The target is a galectin from a placental mammal, one of a family of β-galactoside-binding proteins. The site is a group of β-strands and adjoining loops, where arginines lie beside a hydrophobic patch.

Target sequence: MSSTVPHKTSLPDGLRTGTVMRIRGIVPDKASRFHVNLLCSEDQGADAALHFNPRLDTSEVVFNSMEQGKWGAEERGAGVPFQRGQPFEVLLITAEDGFKAVVGDTPYHNFRHRMPLTRVRALEVSGDVLLDSVRIF

Starting antibody Fv: VH: QITLKESGPTLVKPTQTLTLTCTVSGFSLTDYAVNWIRQPPGKALEWLGVILSDGTKEYNAAFMSRLTITKDNSKNQVVLTMNNMDPVDTATYYCAREGDSKYWNGLDYWGQGTLVTVSS VL: DIQMTQSPSSLSASVGDRVTITCKASQDVFNKLAWYQQKPGKAPKLLIYDASSRATGVPDRFSGSGYGTDFTFTISSLQPEDIATYFCQQYFWGNATFGQGTKLEIK

The two are predicted to dock like this:
């Protein structure tokens, strides 16, 4: 175990097409849910370009955004590629049209951009997760 | 001025443990990742592993059973330890810095390399 | 494990020629590909990162292009000092794999 949650990585130059965020961790045996946020600032209540939220307790994976304190329309991926007690690797790929989520080498969901990439200033990982590493490529 | 320099033994006997030290200058190990790469004589470069600014380590799967990378941020040193050396491990060993503290931009600064010969 | 295959493995060209070297990845690496120049007895030197971005101080005659699995490195007008071995490297997948190299010689 190399990192505690909540984890934040500052992204002072934001994101650009081609930026890849790799998150490796383990879902704990009794996990309810965890999330990865792409935040517009490091402040509390920041807007989110992406909220990526695996929910073991309800068997769903929710994708959303937040603007001015309000959640946007929820999107859900097909199936749940996370299991309690198991390691995972998530790639969040910044493509021209959206974020492409890849879980365990399998394409999972494409979340179309709802705000400019230049607004993103931080990556956050929080909730019921044992975080191993975060790398930005 | 950014520099990396590899130091350690140039001759190792089979089965012995290799320890190489990369001493860095002009940047902080708390800000930049350092990779280890080797090149057998006349052959392609082989990536061995990386130690990230936060101390996270990643190893090439082919070497991970006998490879350890550590660092001491205050001494500006990154250390490669490779157990159970064999003549096929004869190579020039390099350390190299990643080109950005937050975003990967290639390996922009390399040490001069040190040739390690493994023979009986 | 991802494989990087360079073509050709060796190449002879004249000063002033346009030289093209290709690199093929066994899996999608997006734009996470670098090109290095290595002269005999020296450490590699970074030329190109993220497929097409030129590293600081690298002359304009060096360029790269590609996305996904097929990448091209070009020297627009070969100079005598460009004699070297050229390597590609993917760094999208964990084992930052290098190609086998392309040896460039002057005719």
């Amino acid at each position: 175990m190399s990192s505690t949650v909540p984890h934040k990585t500052s992204l002072p130059d934001g994101l650009r097409t081609g930026t890849v965020m790799r998150i490796r961790g383990i879902v704990p045996d009794k996990a309810s849910r965890f999330h990865v946020n792409l935040l517009c600032s490091e402040d509390q209540g920041a807007d989110a370009a992406l909220h990526f939220n695996p929910r073991l307790d309800t068997s769903e994976v929710v994708f959303n955004s937040m603007e001015q304190g309000k959640w946007g329309a929820e999107e859900r991926g097909a199936g749940v590629p996370f299991q309690r007690g198991q390691p995972f690797e998530v790639l969040l790929i910044t493509a021209e049209d959206g974020f492409k989520a890849v879980v365990g080498d399998t394409p999972y969901h494409n979340f179309r951009h709802r705000m400019p990439l230049t607004r993103v200033r931080a990556l956050e990982v929080s909730g019921d997760v044992l975080l191993d590493s975060v790398r930005i490529f | 001025q950014i520099t990396l320099k590899e130091s350690g033994p140039t001759l190792v006997k089979p089965t012995q443990t290799l320890t190489l030290t990369c001493t860095v200058s002009g940047f902080s190990l708390t800000d930049y990742a350092v990779n280890w790469i080797r090149q057998p004589p006349g052959k392609a470069l082989e990536w061995l592993g990386v130690i990230l600014s936060d101390g996270t380590k990643e190893y090439n799967a082919a070497f991970m059973s006998r490879l350890t990378i550590t660092k001491d941020n205050s001494k500006n040193q990154v250390v490669l330890t490779m157990n159970n050396m064999d003549p096929v491990d004869t190579a020039t060993y390099y350390c190299a810095r990643e080109g950005d503290s937050k975003y990967w931009n290639g390996l922009d600064y390399w040490g001069q390399g040190t040739l390690v010969t493994v023979s009986s | 494990d991802i494989q990087m295959t360079q073509s050709p493995s060796s190449l002879s060209a004249s000063v002033g020629d346009r030289v093209t070297i290709t690199c093929k990845a066994s899996q999608d690496v997006f734009n996470k590909l670098a090109w290095y120049q290595q002269k005999p007895g020296k450490a590699p030197k970074l030329l190109i990162y993220d497929a097409s971005s030129r590293a600081t101080g690298v002359p304009d005659r060096f360029s790269g292009s590609g996305y996904g699995t097929d990448f091209t490195f070009t020297i627009s007008s070969l100079q005598p000092e460009d004699i070297a071995t050229y390597f590609c490297q993917q760094y999208f997948w964990g084992n930052a794999t290098f190609g086998q190299g392309t040896k460039l010689e002057i005719k």

Antibody residues are marked VH or VL and numbered sequentially along each chain; unmarked residues belong to the target. All structures and binding effects described here are computed predictions, not laboratory measurements.

## Variant 1: VH position 103

Aspartate goes in place of VH Tyr103, a CDR-H3 residue that lies against Leu11, Asp13 and Ile136 and hydrogen-bonds to the Asp13 and Gly14 backbone. The variant is predicted to bind worse than the starting design. No reliable pose emerges, but aspartate probably sacrifices ring packing and brings negative charge near Asp13.

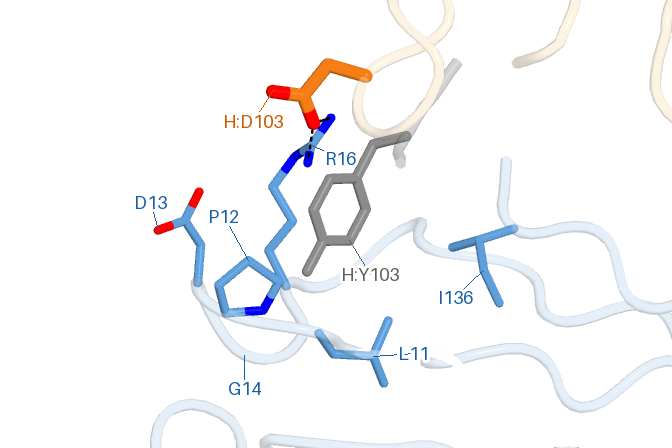
Aspartate (orange) in place of VH Tyr103 (gray), with target Leu11, Asp13, Gly14 and Ile136 in blue. These views use one predicted model apiece and draw its polar contacts as dashes; the text goes by what most predictions agree on, which may be fewer bonds.

## Variant 2: VH position 102

Isoleucine stands in place of VH Lys102, which only grazes Ser10, Pro12 and Ile136. The modelled interaction gets much stronger, and this becomes the current lead. Isoleucine rests against Pro12, whose nonpolar ring likely suits a compact, β-branched neighbour.

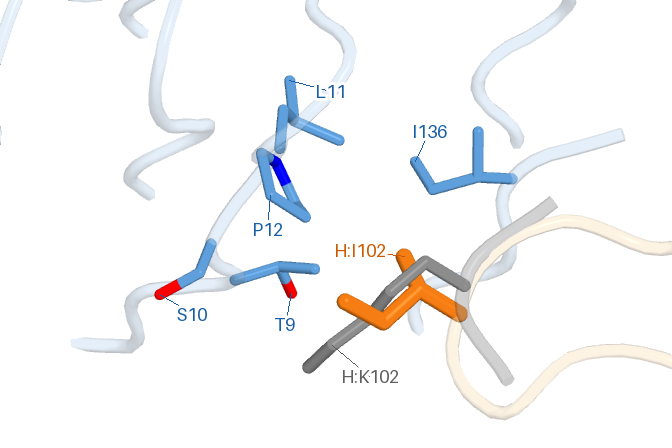
Isoleucine in place of VH Lys102, near Ser10, Pro12 and Ile136.

## Variant 3: VL position 32

CDR-L1 receives phenylalanine in place of VL Lys32, which touches Phe137 and hydrogen-bonds to the Gly18 and Phe137 backbone. Predicted binding is worse. The ring contacts Val20 and Phe137 but cannot donate those bonds. Despite gains at VL Phe92, VH Tyr103 loses Asp13 and VH Trp104 loses Phe137, which may add to the cost.

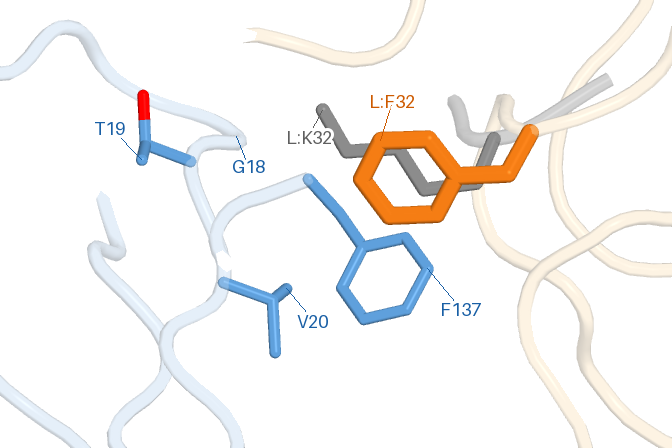
Phenylalanine in place of VL Lys32, near Gly18, Val20 and Phe137.

## Variant 4: VH position 52

This variant has glutamate in place of VH Leu52, a CDR-H2 residue resting on Arg135. It is predicted to bind far worse. Without a dependable pose, contacts cannot explain the loss.

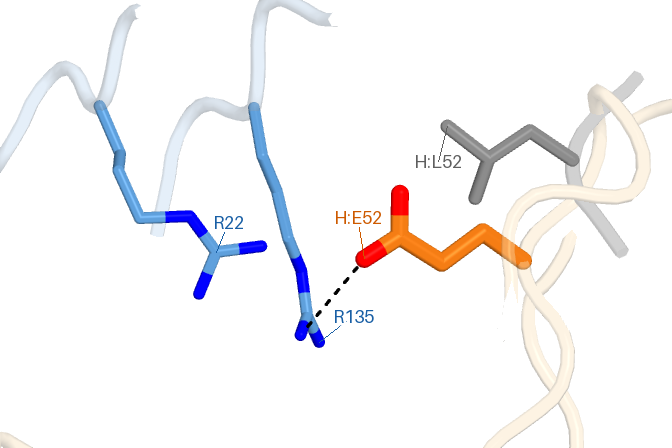
Glutamate in place of VH Leu52, beside Arg22 and Arg135.

## Variant 5: VH positions 56 and 103

Isoleucine in place of VH Thr56, which touches Ser133, accompanies serine in place of VH Tyr103, which engages the Leu11–Gly14 loop. The modelled interaction gets much weaker, and the antibody's placement is uncertain. Losing the tyrosine is a plausible cause, though neither mutation is isolated.

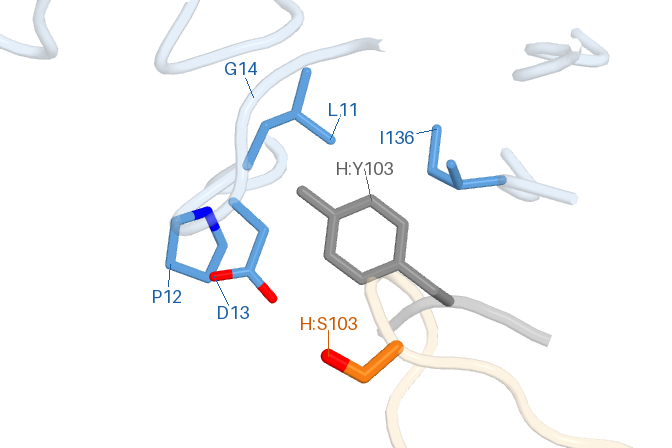
Serine in place of VH Tyr103, overlaid on the earlier design's pose near Leu11, Asp13 and Ile136.

## Variant 6: VL positions 30 and 31

Leucine goes in place of VL Phe30, which contacts Ile93, and isoleucine in place of VL Asn31, which skims Gly18. Predicted binding is essentially unchanged, and the pair is not kept. Leucine still reaches Ile93, while isoleucine settles against Gly18 without evident net benefit.

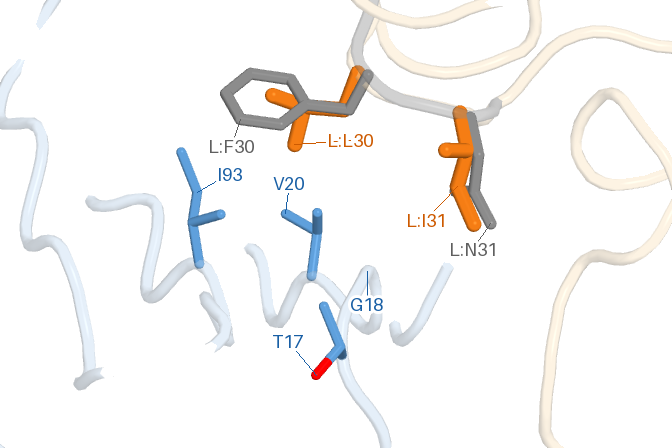
Leucine and isoleucine in place of VL Phe30 and VL Asn31, near Gly18 and Ile93.

## Variant 7: VH positions 98 and 103

Tryptophan in place of VH Glu98, a salt-bridge partner of Arg135, comes with glycine in place of the loop-contacting VH Tyr103. The result is predicted to bind much worse. No trustworthy pose is available; the lost charge, added bulk or missing tyrosine could each contribute.

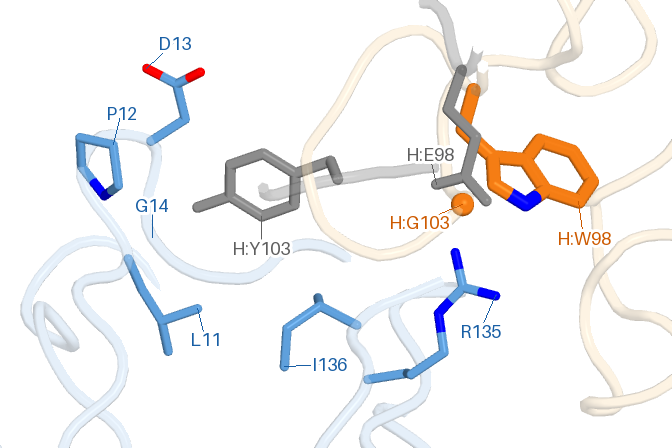
Tryptophan and glycine in place of VH Glu98 and VH Tyr103, overlaid on the earlier design's pose near Asp13 and Arg135.

## Variant 8: VH position 103 and VL position 30

Here phenylalanine stands in place of VH Tyr103, which bonds to the Asp13 and Gly14 backbone, and tyrosine in place of VL Phe30, which touches Ile93. The modelled interaction weakens. VL Tyr30 keeps Ile93, but VH Phe103 leaves the loop to lie against Thr19, Ile136 and Phe137, and VH Glu58 loses its Arg135 salt bridge. The missing hydroxyl may be what anchors the ring, although the second mutation clouds that inference.

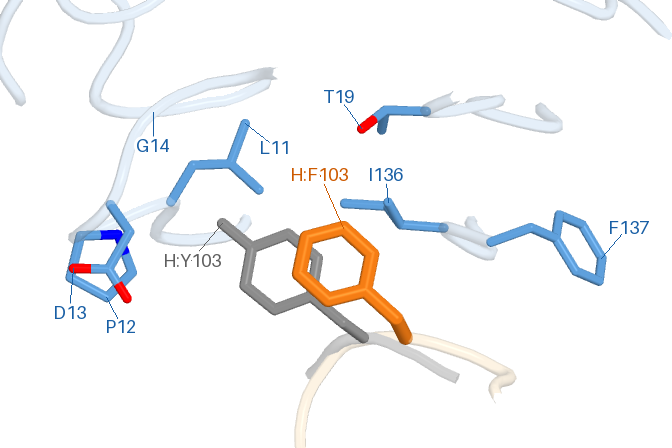
Phenylalanine in place of VH Tyr103, with Asp13, Gly14, Thr19 and Phe137.

## Variant 9: VH position 102

The mutation is leucine in place of VH Ile102, the residue against Pro12. Predicted binding becomes far worse, with no reliable pose. Because these side chains are isomers, shape appears to matter beyond hydrophobicity.

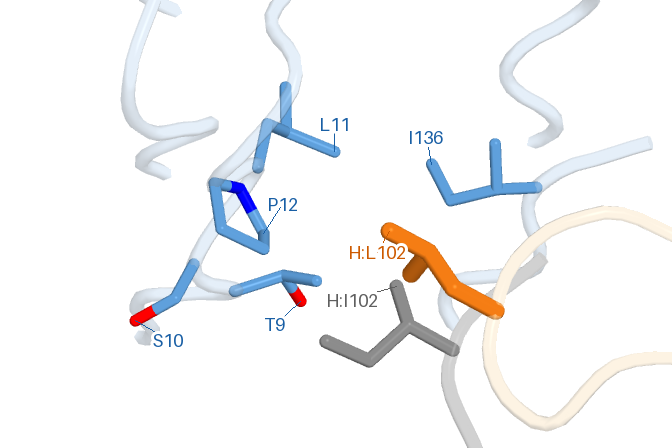
Leucine in place of VH Ile102, near Ser10, Pro12 and Ile136.

## Variant 10: VL positions 30 and 92

Leucines go in place of VL Phe30, which touches Ile93, and VL Phe92, which reaches from CDR-L3 to Val20, Leu91 and Ile93. This variant is predicted to bind far better and becomes the current lead. VL Leu30 retains Ile93. VL Leu92 retains Val20 and Leu91 and hydrogen-bonds through its backbone to Arg22, while VL Tyr91 now meets Phe137. Smaller side chains may let VL seat more closely, but neither mutation can be credited alone.

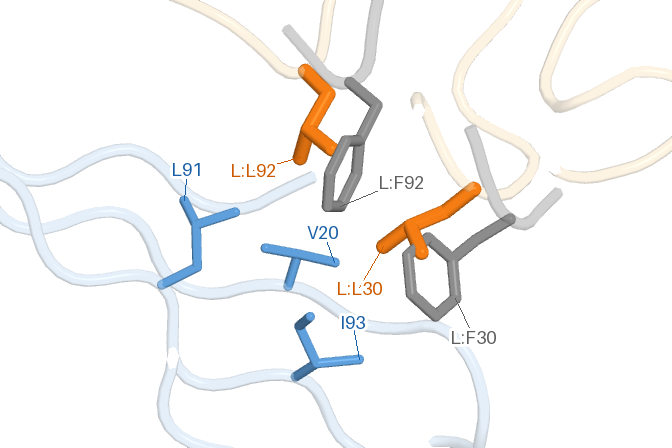
Leucines in place of VL Phe30 and VL Phe92, beside Val20, Leu91 and Ile93.

## Variant 11: VH position 98 and VL position 92

Aspartate in place of VH Glu98, which pairs with Arg135, is combined with phenylalanine in place of VL Leu92, which contacts Val20, Leu91 and Arg22. A much weaker modelled interaction follows. The salt bridge survives and VH Trp104 gains contact with Arg135, but the backbone bond to Arg22 disappears. VL Tyr91 also loses Phe137, and VH Glu58 its bond to Ser133. This fits a preference for VL Leu92, though the shorter acid may share responsibility.

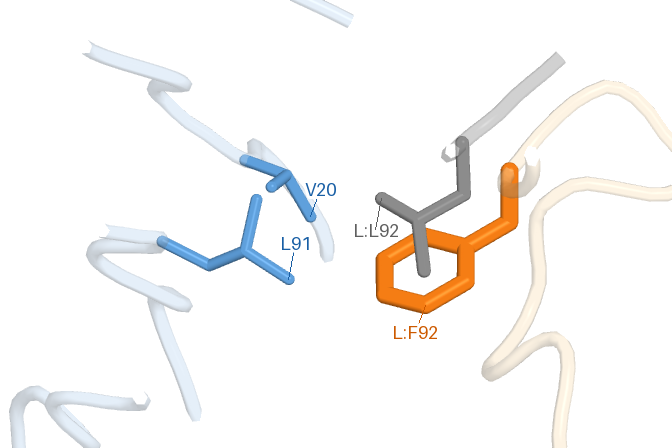
Phenylalanine in place of VL Leu92, beside Val20 and Leu91.

## Variant 12: VH position 58

Arginine is put in place of VH Glu58, which forms salt bridges with Arg22, Arg24 and Arg135 and hydrogen-bonds to Ser133. The antibody is predicted to bind far worse. The arginine keeps the Ser133 bond and pairs with Asp132, but sits close to Arg24. Repulsion and the lost salt bridges probably dominate.

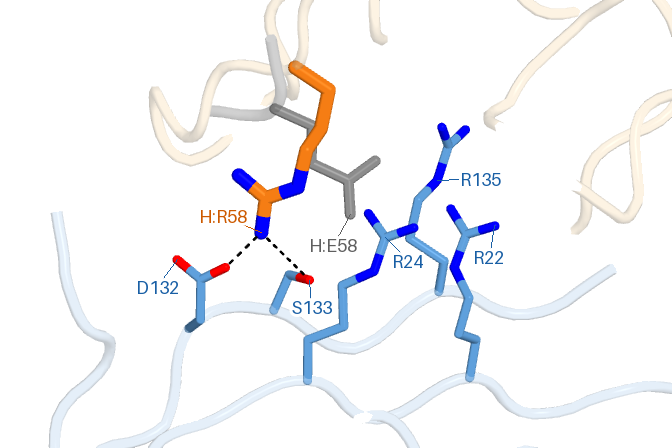
Arginine in place of VH Glu58, among Arg22, Arg24, Asp132 and Arg135.

## Variant 13: VL position 32

The current lead now receives phenylalanine in place of VL Lys32, still bonded to the Gly18 and Phe137 backbone. As in variant 3, the modelled interaction gets weaker. The ring meets Val20 and Phe137, but the hydrogen bonds vanish and VH Tyr103 loses Leu11 and Asp13. Extra packing around Phe137 apparently cannot compensate.

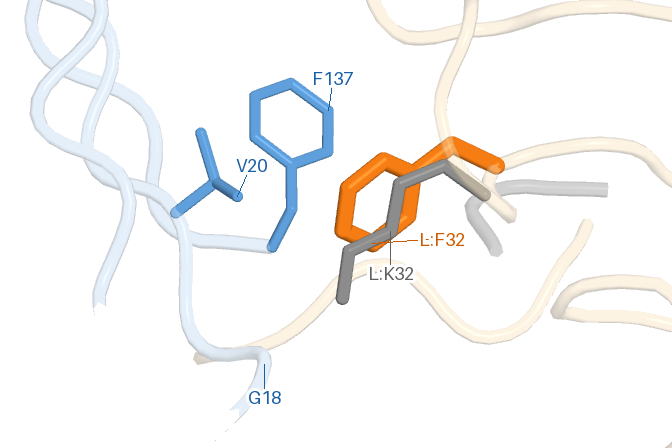
Phenylalanine in place of VL Lys32, with Gly18, Val20 and Phe137.

## Variant 14: VH position 54

CDR-H2 carries tyrosine in place of VH Asp54, which lightly brushes Ser3 and His7. Binding is predicted to be worse. Tyrosine hydrogen-bonds to the Val134 backbone, but VL Leu92 loses its bond to Arg22, perhaps because the larger residue shifts the antibody.

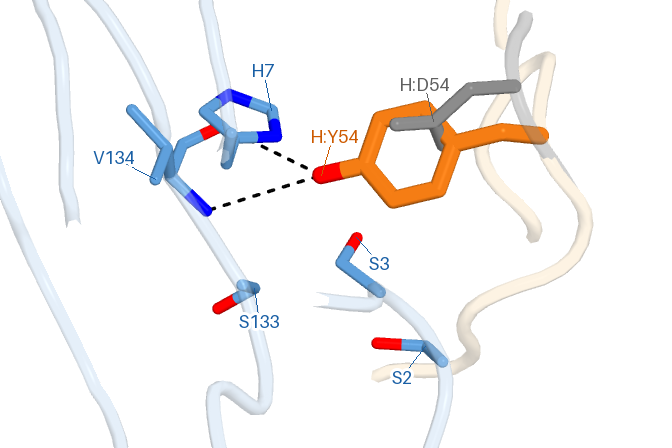
Tyrosine in place of VH Asp54, near Ser3, His7 and Val134.

## Variant 15: VH position 52

Glutamate in place of VH Leu52, which lies against Arg135, recurs on the current lead. The modelled interaction becomes weaker, even though glutamate keeps that contact and adds a salt bridge. With VH Glu58 and VH Glu98 already serving Arg135, another acid may not repay the cost of shedding its water.

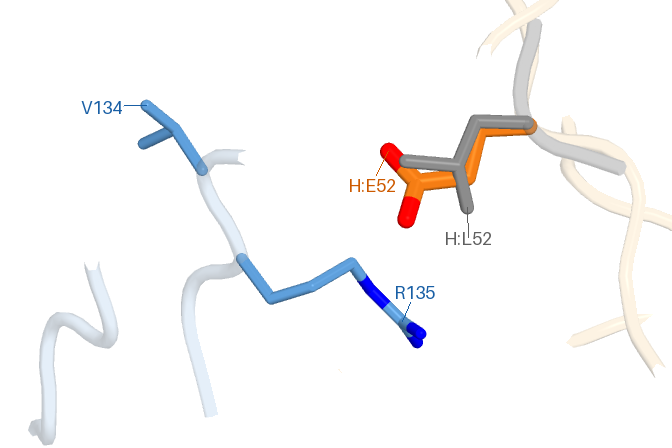
Glutamate in place of VH Leu52, beside Val134 and Arg135.

## Variant 16: VL position 94

Leucine goes in place of VL Gly94, a CDR-L3 residue in marginal contact with Arg22 and Arg24. The variant is predicted to bind better and becomes the current lead. Leucine only skims those arginines and Glu89, so contacts do not explain the gain; a less flexible loop is one possibility.

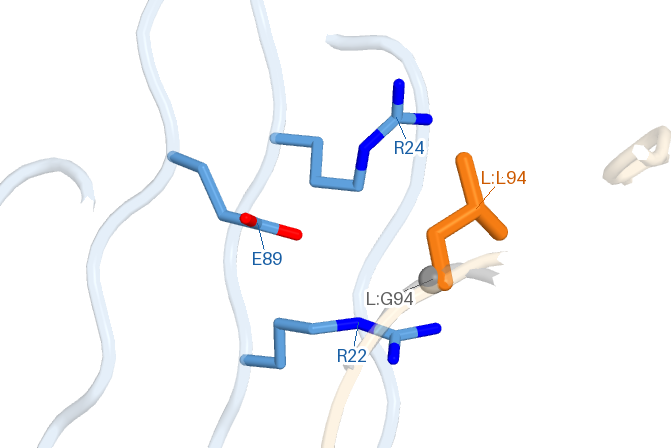
Leucine in place of VL Gly94, near Arg22, Arg24 and Glu89.

## What the predictions favor

Variant 16 is the best overall and is predicted to bind far better than the start. It carries VH Ile102, VL Leu30, VL Leu92 and VL Leu94.

Final sequence: VH: QITLKESGPTLVKPTQTLTLTCTVSGFSLTDYAVNWIRQPPGKALEWLGVILSDGTKEYNAAFMSRLTITKDNSKNQVVLTMNNMDPVDTATYYCAREGDSIYWNGLDYWGQGTLVTVSS VL: DIQMTQSPSSLSASVGDRVTITCKASQDVLNKLAWYQQKPGKAPKLLIYDASSRATGVPDRFSGSGYGTDFTFTISSLQPEDIATYFCQQYLWLNATFGQGTKLEIK

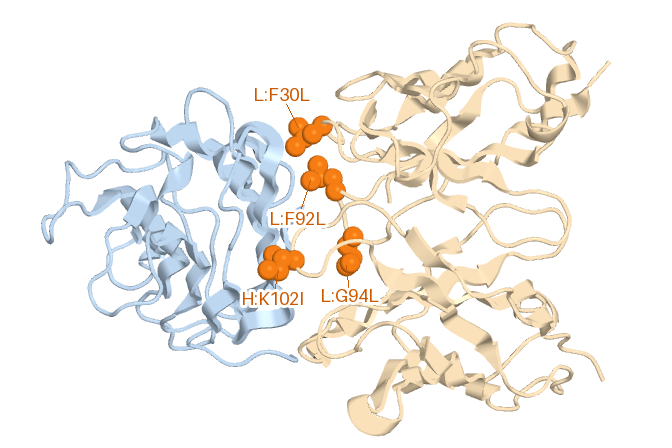
The final complex, with the target pale blue, the antibody pale orange and side chains that differ from the start as orange spheres.

At the target's basic patch, the predictions favor glutamates at VH 58 and VH 98, with nonpolar VH Leu52 against Arg135. Along the Leu11–Gly14 loop, they favor β-branched VH Ile102 and the ring and hydroxyl of VH Tyr103. Around Phe137, VL Lys32 supplies hydrogen bonds to the target backbone while VH Trp104 and VL Tyr91 provide aromatic packing. The hydrophobic patch of Val20, Leu91 and Ile93 is best matched by leucines at VL 30 and VL 92 together, and leucine is preferred to glycine at VL 94.

The predictions argue against positive charge at VH 58, an extra acid at VH 52, leucine at VH 102, aromatic bulk at VH 54 or VL 32, and giving up VH Tyr103.